Student: What surface does this minibinder cover?

Tutor: A patch of a DUF4189 domain-containing protein from Legionellaceae, where strands, loops and helical residues present aromatic and aliphatic side chains beside a few charged ones. All structures and outcomes here are predictions, so experiments might show something different.

Student: Here is the target sequence: MNRYITCCFLMLCGTSISCFAAPVDLSGNYWECKTDDATNTFWTSKNIYQKIALNFSYAKCKKNSKMPATCRTSKANCENFIAGVNVMPKWECTAFDREAFVWTSNRYPHREDAALAAQAYCKQKSPVPDTCYINLVTCLNKQGL

And the starting binder: VSEREKEIARFGKEKFGKALYESKKEMEENVREFEKLIEEANEKEKKILERFLKIFENAFKNQ

The two are predicted to dock like this:
């Protein structure tokens, strides 16, 4: 529903007034960032500014973690949403061995992670794993540029 | 693994290790180089070269 809906929707808005409960969701444009600790517990925060979402997720980890010294995060743990839609890239990369057999990674939000995954997959599956090669030019953004 | 197969692998890696080319003319020149090598290749070498050519073409199309 558009935010210009008039008072004539009060009974419907009564059931959907919670639609205003998520302050960063009013526009649907925000960052969501995550911090985890060594126990694989994680904390998230949303904000229209990436750095603020990141810092708040870290602060939540420091406050609530059983192992605060192990809290860690980076911009790589953030996702961007536009109009409520996650717009992070979906990278696939392809590695190959000396016989040009190929192994394609799963999809990752960061190209370098997809490249490392493709090389690891090649090294796991190739009969000549020491010949596995990766170049970032094999990477495709499947988000639909 | 024969020395020619190692040479073919180095050729494929070298062509792919360069930044992908931004022009259709350069792409067509690389395809012609692969096709020339394929004409002189035995069946095993031809399969390897054809797989390299496919990797190269796919990378170009998706730039």
């Amino acid at each position: 529903m558009n935010r210009y809906i008039t008072c004539c929707f009060l009974m419907l808005c009564g059931t959907s007034i919670s639609c205003f409960a998520a302050p960063v969701d009013l526009s649907g444009n925000y960052w969501e960032c995550k911090t985890d600790d060594a126990t694989n517990t994680f904390w998230t925060s949303k904000n229209i500014y990436q750095k603020i979402a990141l810092n708040f997720s870290y602060a939540k980890c420091k406050k609530n973690s059983k192992m605060p010294a192990t809290c860690r995060t980076s911009k790589a743990n953030c996702e961007n949403f536009i109009a409520g839609v996650n717009v992070m890239p979906k990278w696939e990369c392809t590695a190959f061995d000396r016989e040009a057999f190929v192994w394609t990674s799963n999809r990752y939000p960061h190209r370098e992670d997809a490249a490392l995954a493709a090389q690891a997959y090649c090294k796991q599956k190739s009969p000549v794993p020491d010949t596995c090669y990766i170049n970032l030019v094999t990477c495709l953004n499947k988000q639909g540029l | 693994v024969s020395e020619r197969e190692k040479e073919i692998a180095r050729f494929g890696k070298e062509k792919f290790g360069k930044a992908l080319y931004e022009s259709k003319k350069e792409m067509e020149e690389n395809v012609r180089e692969f096709e020339k090598l394929i004409e002189e290749a035995n069946e095993k070498e031809k399969k390897i070269l054809e797989r390299f050519l496919k990797i190269f073409e796919n990378a170009f199309k998706n730039q």

For the first step, what does F52Y in the binder's helix 3 do?

Tutor: It scores below the start. The mutation adds a hydroxyl to the ring, but neither design has a reliable placement on the target, so contacts cannot explain the difference. The start remains the incumbent, our best design so far.

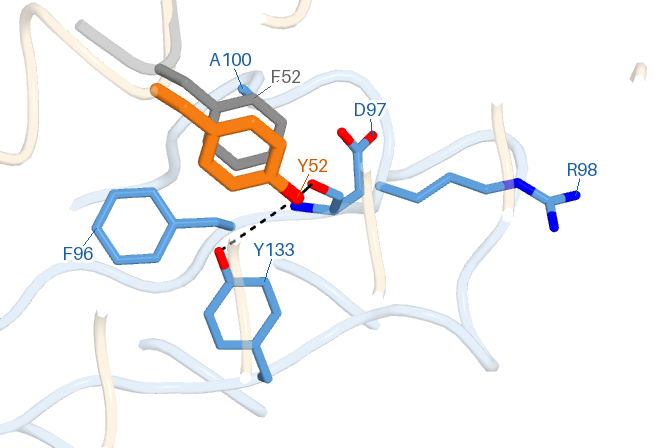
F52Y near target F96, D97, R98, A100 and Y133, with the old side chain gray, the new one orange and target residues blue. Dashes in these pictures mark polar contacts in a single prediction; the text counts only contacts that most of the models share.

Student: What about A9F+L20K+E22I?

Tutor: This is predicted to bind far more tightly and becomes the incumbent. The binder now has a defined pose. F9 in helix 1 rests against target F96, D97, R98 and T131, while K20 in the following loop hydrogen-bonds to the backbone of target V137. I22 makes no lasting contact. The new ring plausibly fills space alanine cannot, though this step does not separate the three mutations.

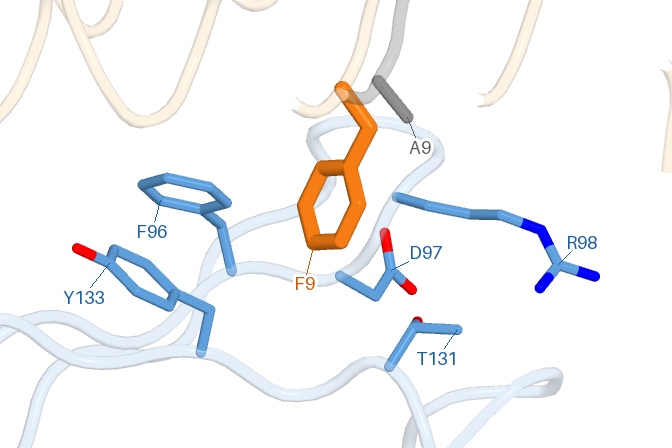
A9F beside target F96, D97, R98 and T131.

Student: With those carried forward, how does F16H+K44R+I48E fare?

Tutor: It scores far below the incumbent and has no dependable pose. In the incumbent, F16 lies against target F96 and T138, while I48 touches target E99 and K44 grazes it. Glutamate at 48 could repel E99, and histidine offers a more polar ring, but either explanation is an inference.

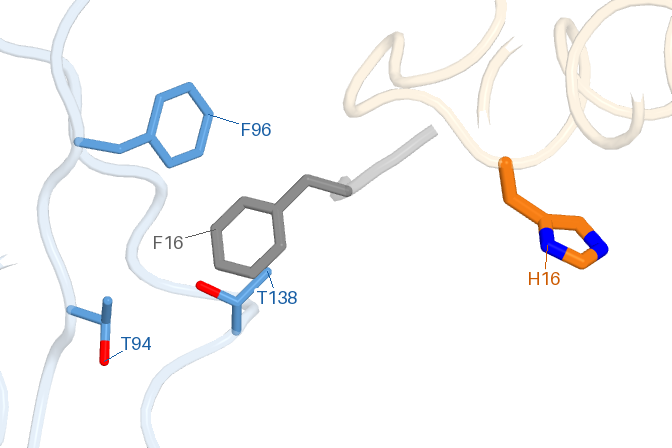
F16H overlaid on the earlier pose, near target T94, F96 and T138.

Student: And V1Y+F9E+I48N?

Tutor: Binding is predicted to weaken greatly, and the placement becomes uncertain. In the incumbent, V1 touches target R98, I48 touches target E99, and F9 sits beside target F96 and D97. A carboxylate at 9 would give up aromatic packing and approach the acidic D97, which may contribute.

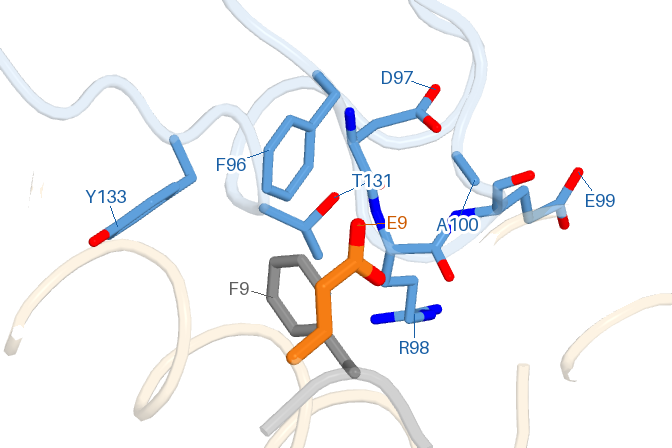
F9E overlaid on the earlier pose, near target F96, D97, R98 and T131.

Student: What happens with V1N+F9I+F52M?

Tutor: It is predicted to bind much more weakly, with no clear pose. Both F9 and F52 contact target F96 in the incumbent, and F52 also reaches A100. Their replacements are still hydrophobic, so ring shape may matter, although V1N also alters the contact with target R98.

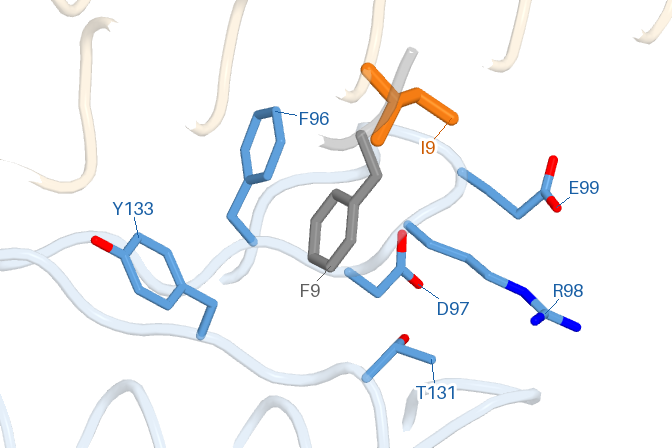
F9I near target F96, D97, R98 and T131.

Student: How about K13F+F16E+N62W?

Tutor: The combination is predicted to be very damaging and leaves the pose unresolved. It replaces K13, which lies against target F96 and Y133, F16 against target F96 and T138, and N62 against target L140. A carboxylate beside the F96 ring is one plausible cost.

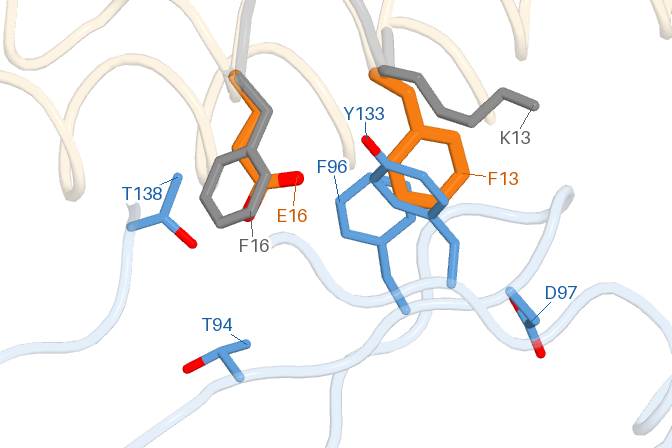
K13F+F16E overlaid on the earlier pose, near target F96, Y133 and T138.

Student: What does I55V do alone?

Tutor: It is predicted to weaken binding sharply. I55 in helix 3 fits against target F96, A100 and V102, whereas the valine variant has no settled placement. Valine is just one carbon smaller, suggesting that this hydrophobic patch needs isoleucine's reach.

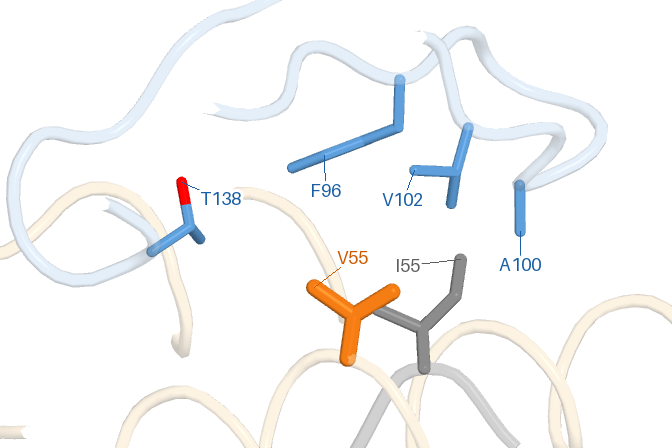
I55V beside target F96, A100 and V102.

Student: And K13V?

Tutor: That scores far below the incumbent, without a reliable pose. Lysine's long hydrocarbon stem can lie along target F96 and Y133. Valine probably falls short of those rings, and its branching also suits a helix less well.

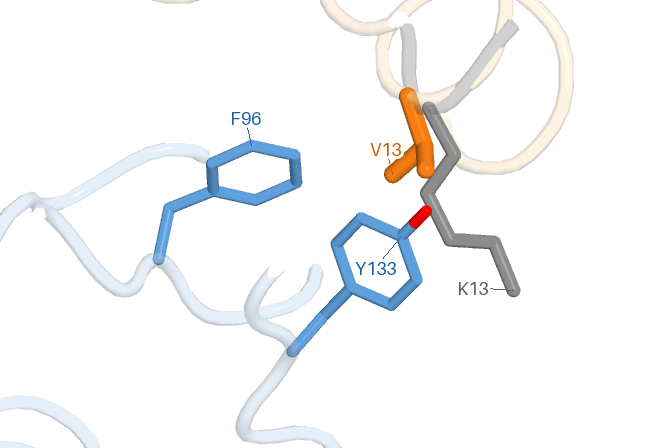
K13V overlaid on the earlier pose, beside target F96 and Y133.

Student: What comes of K13A+I48V+R51M?

Tutor: Much weaker binding is predicted, and the pose is no longer defined. The incumbent's R51 hydrogen-bonds to the backbone of target E99 and leans on A100 and F101. Methionine's side chain cannot donate that bond, and the other mutations shorten contacting side chains, so all three could contribute.

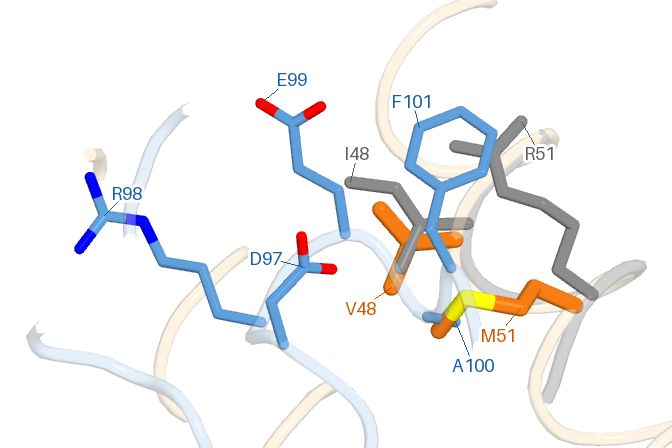
I48V+R51M overlaid on the earlier pose, near target E99, A100 and F101.

Student: How does F16K+R51W+N62K compare?

Tutor: It scores far lower, with no trustworthy placement. Lysines replace residues that touch hydrophobic target F96 and L140, and a rigid tryptophan may miss arginine's hydrogen bond to the target backbone. The individual effects remain unknown.

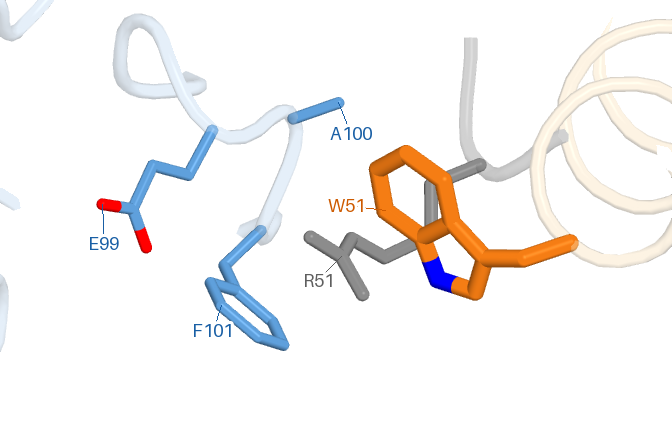
R51W overlaid on the earlier pose, beside target E99, A100 and F101.

Student: What about K13R?

Tutor: It is predicted to bind far more weakly. The packing against target F96 and Y133 gives way to an uncertain pose, although the positive charge remains. Together with K13V, this suggests the site prefers lysine's long, slender shape.

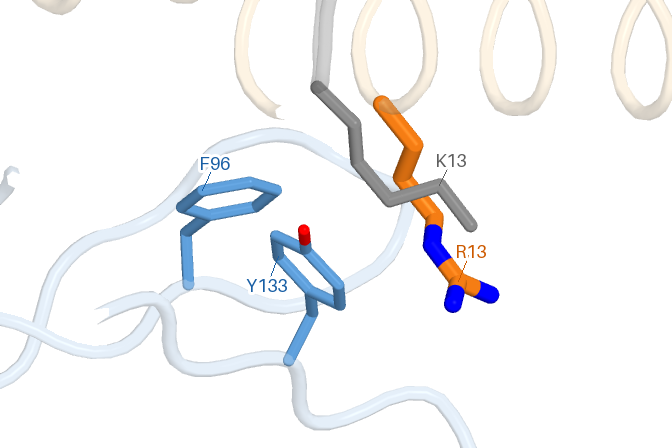
K13R beside target F96 and Y133.

Student: And K44H, in helix 3?

Tutor: This step is predicted to be very damaging, though the binder keeps a defined pose. Either residue only grazes target E99. Elsewhere, binder F16 gains a backbone hydrogen bond to target N135 and contact with V137, while binder K13 loses target F96 and binder Y21 loses target V137. Less positive charge near E99 might matter, but the local contacts do not explain so large a drop.

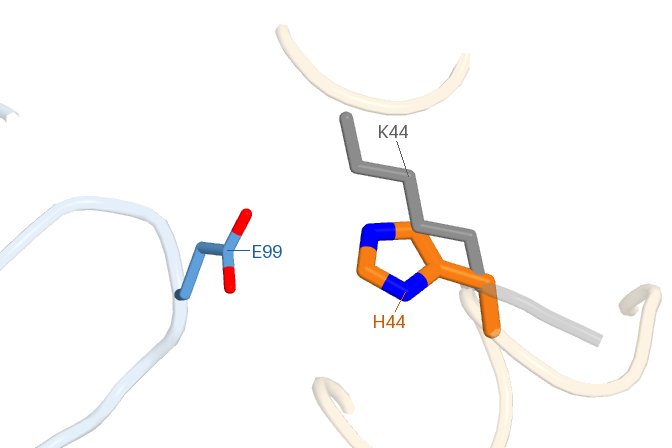
K44H near target E99.

Student: What does V1Y+I48N+F52M give?

Tutor: It scores far below the incumbent and cannot be placed reliably. Binder F9 stays, but the side chains meeting target R98, E99, F96 and A100 change. Its ring apparently cannot hold the interface without such support.

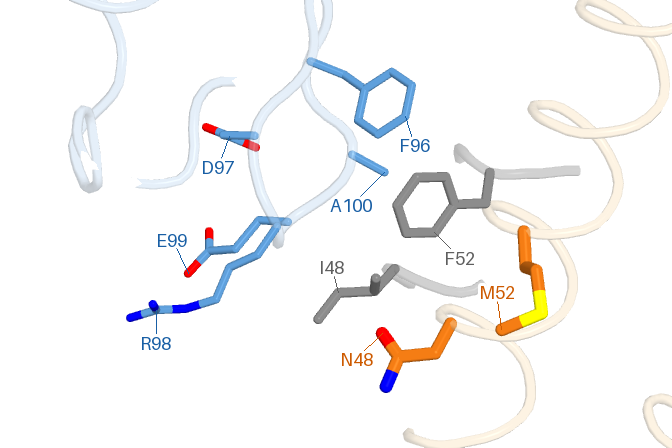
I48N+F52M overlaid on the earlier pose, near target F96, R98, E99 and A100.

Student: How about N62V, near the end of helix 3?

Tutor: It is predicted to bind more weakly. N62 touches target L140, whereas valine finds no steady partner. Binder Y21 also loses target V137. New hydrogen bonds from binder F16 and K20 to target N135 and C139, respectively, and contact between binder F60 and target V137 apparently do not compensate.

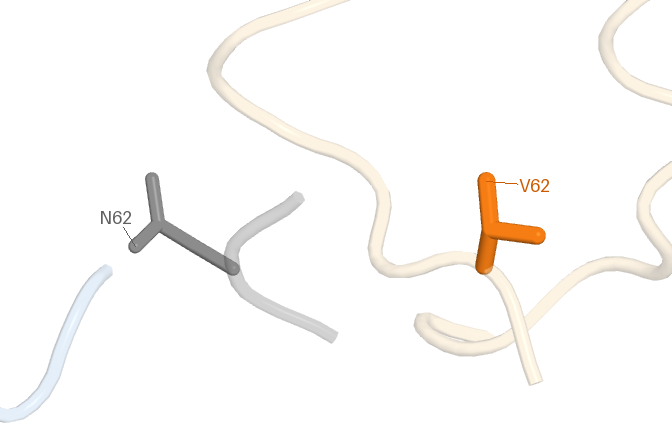
N62V with the old binder overlaid on the new pose and no target residue close enough to draw.

Student: What happens with I48H?

Tutor: Binding is predicted to weaken greatly, leaving no clear pose. Isoleucine probably rests on the hydrocarbon portion of target E99, and a flat, polar histidine may fit that surface poorly.

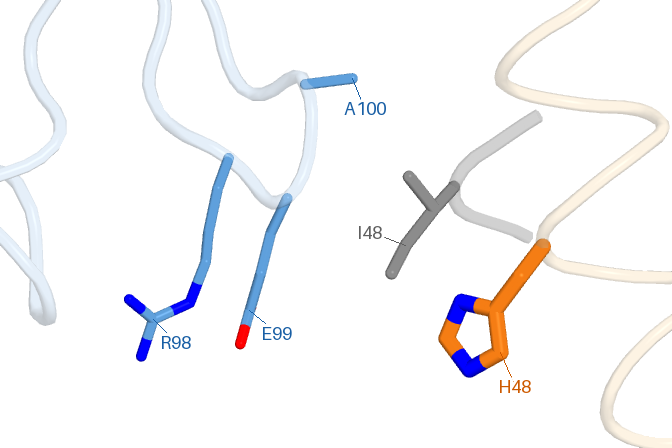
I48H overlaid on the earlier pose, near target R98, E99 and A100.

Student: And F9Q?

Tutor: It scores far below the incumbent, and its placement is uncertain. This step isolates position 9. A flexible amide seems unable to replace the ring against target F96, D97, R98 and T131, consistent with the variants carrying alanine, glutamate or isoleucine there.

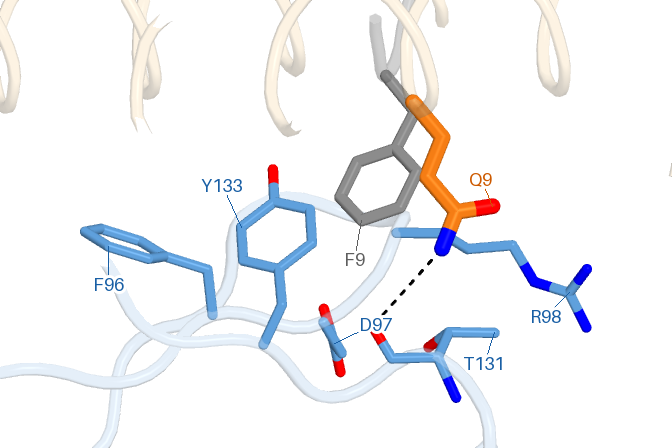
F9Q near target F96, D97, R98 and T131.

Student: What about F16V?

Tutor: It is predicted to strengthen binding and becomes the incumbent. V16 in helix 1 keeps contact with target F96 but gives up T138. Binder K20 now lies against target V137, which binder Y21 loses, and K44 forms a salt bridge with target E99. The smaller side chain may let the binder settle more favorably.

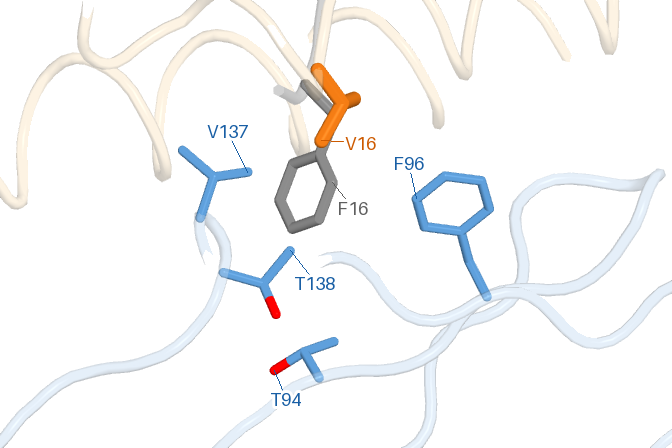
F16V near target T94, F96, V137 and T138.

Student: From that design, what does K13L+F52M+I55Y do?

Tutor: It scores far below the new incumbent and has no settled pose. All three original side chains touch target F96, with K13 also reaching target Y133, F52 reaching target A100, and I55 reaching target A100 and V102. Tyrosine may crowd the patch that valine seems to underfill, but its effect cannot be separated from the other mutations.

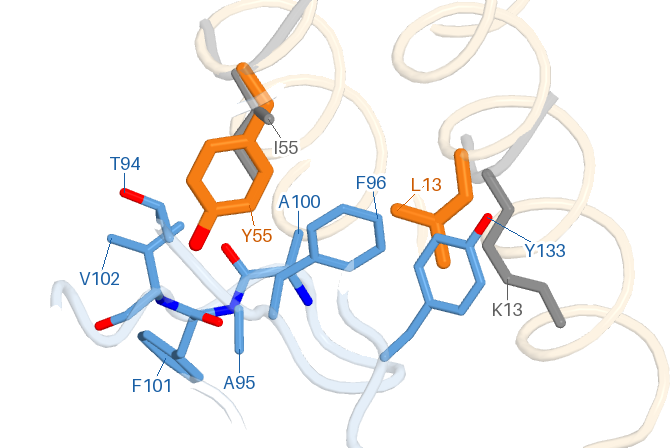
K13L+I55Y overlaid on the earlier pose, near target F96, A100, V102 and Y133.

Student: How does V1E+V16M+K20Y fare?

Tutor: It is predicted to bind much more weakly, despite new contacts. E1 adds a salt bridge to target R98, M16 reaches target T138 as well as F96, and binder Y21 regains target V137. Y20 covers target V137 and T138 but lacks the hydrogen bond the incumbent's K20 makes to the backbone of target C139. The K44 salt bridge and the contact of I55 with target F96 also disappear, perhaps because the bulkier residues shift helix 3.

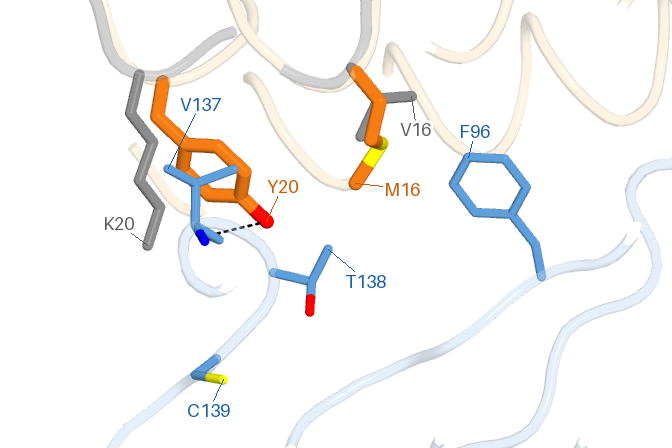
V16M+K20Y near target F96, V137, T138 and C139.

Student: Which design ranks best overall?

Tutor: The one carrying A9F+F16V+L20K+E22I, which is predicted to bind far more tightly than the start. Its sequence is: VSEREKEIFRFGKEKVGKAKYISKKEMEENVREFEKLIEEANEKEKKILERFLKIFENAFKNQ

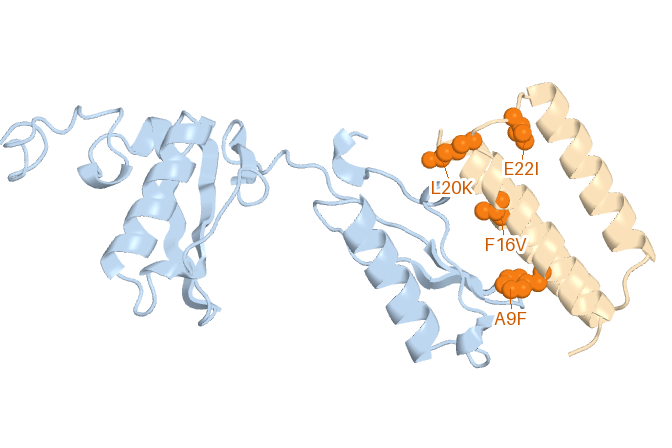
The whole final complex, with the target pale blue, the binder pale orange and the side chains that differ from the start as orange spheres.

Student: So what does this target want from a binder?

Tutor: The predictions favor a close fit around target F96, supplied by binder positions 9, 13, 16, 52 and 55. That means phenylalanines at 9 and 52, a slender lysine at 13, a compact valine at 16 and isoleucine at 55. Around target E99, they favor K44 for a salt bridge, I48 for packing and R51 for a hydrogen bond to the backbone. At the edges, binder K20 meets target V137 and C139, and binder N62 meets target L140. The support for K20 and R51 is less direct, since neither position is changed alone.

They disfavor polar replacements at 9 and 48, histidine at 44 and valine at 62, and even the conservative swaps K13R and I55V. Extra contacts at the rim appear to be a poor trade when they come with lost interactions at target F96 and E99.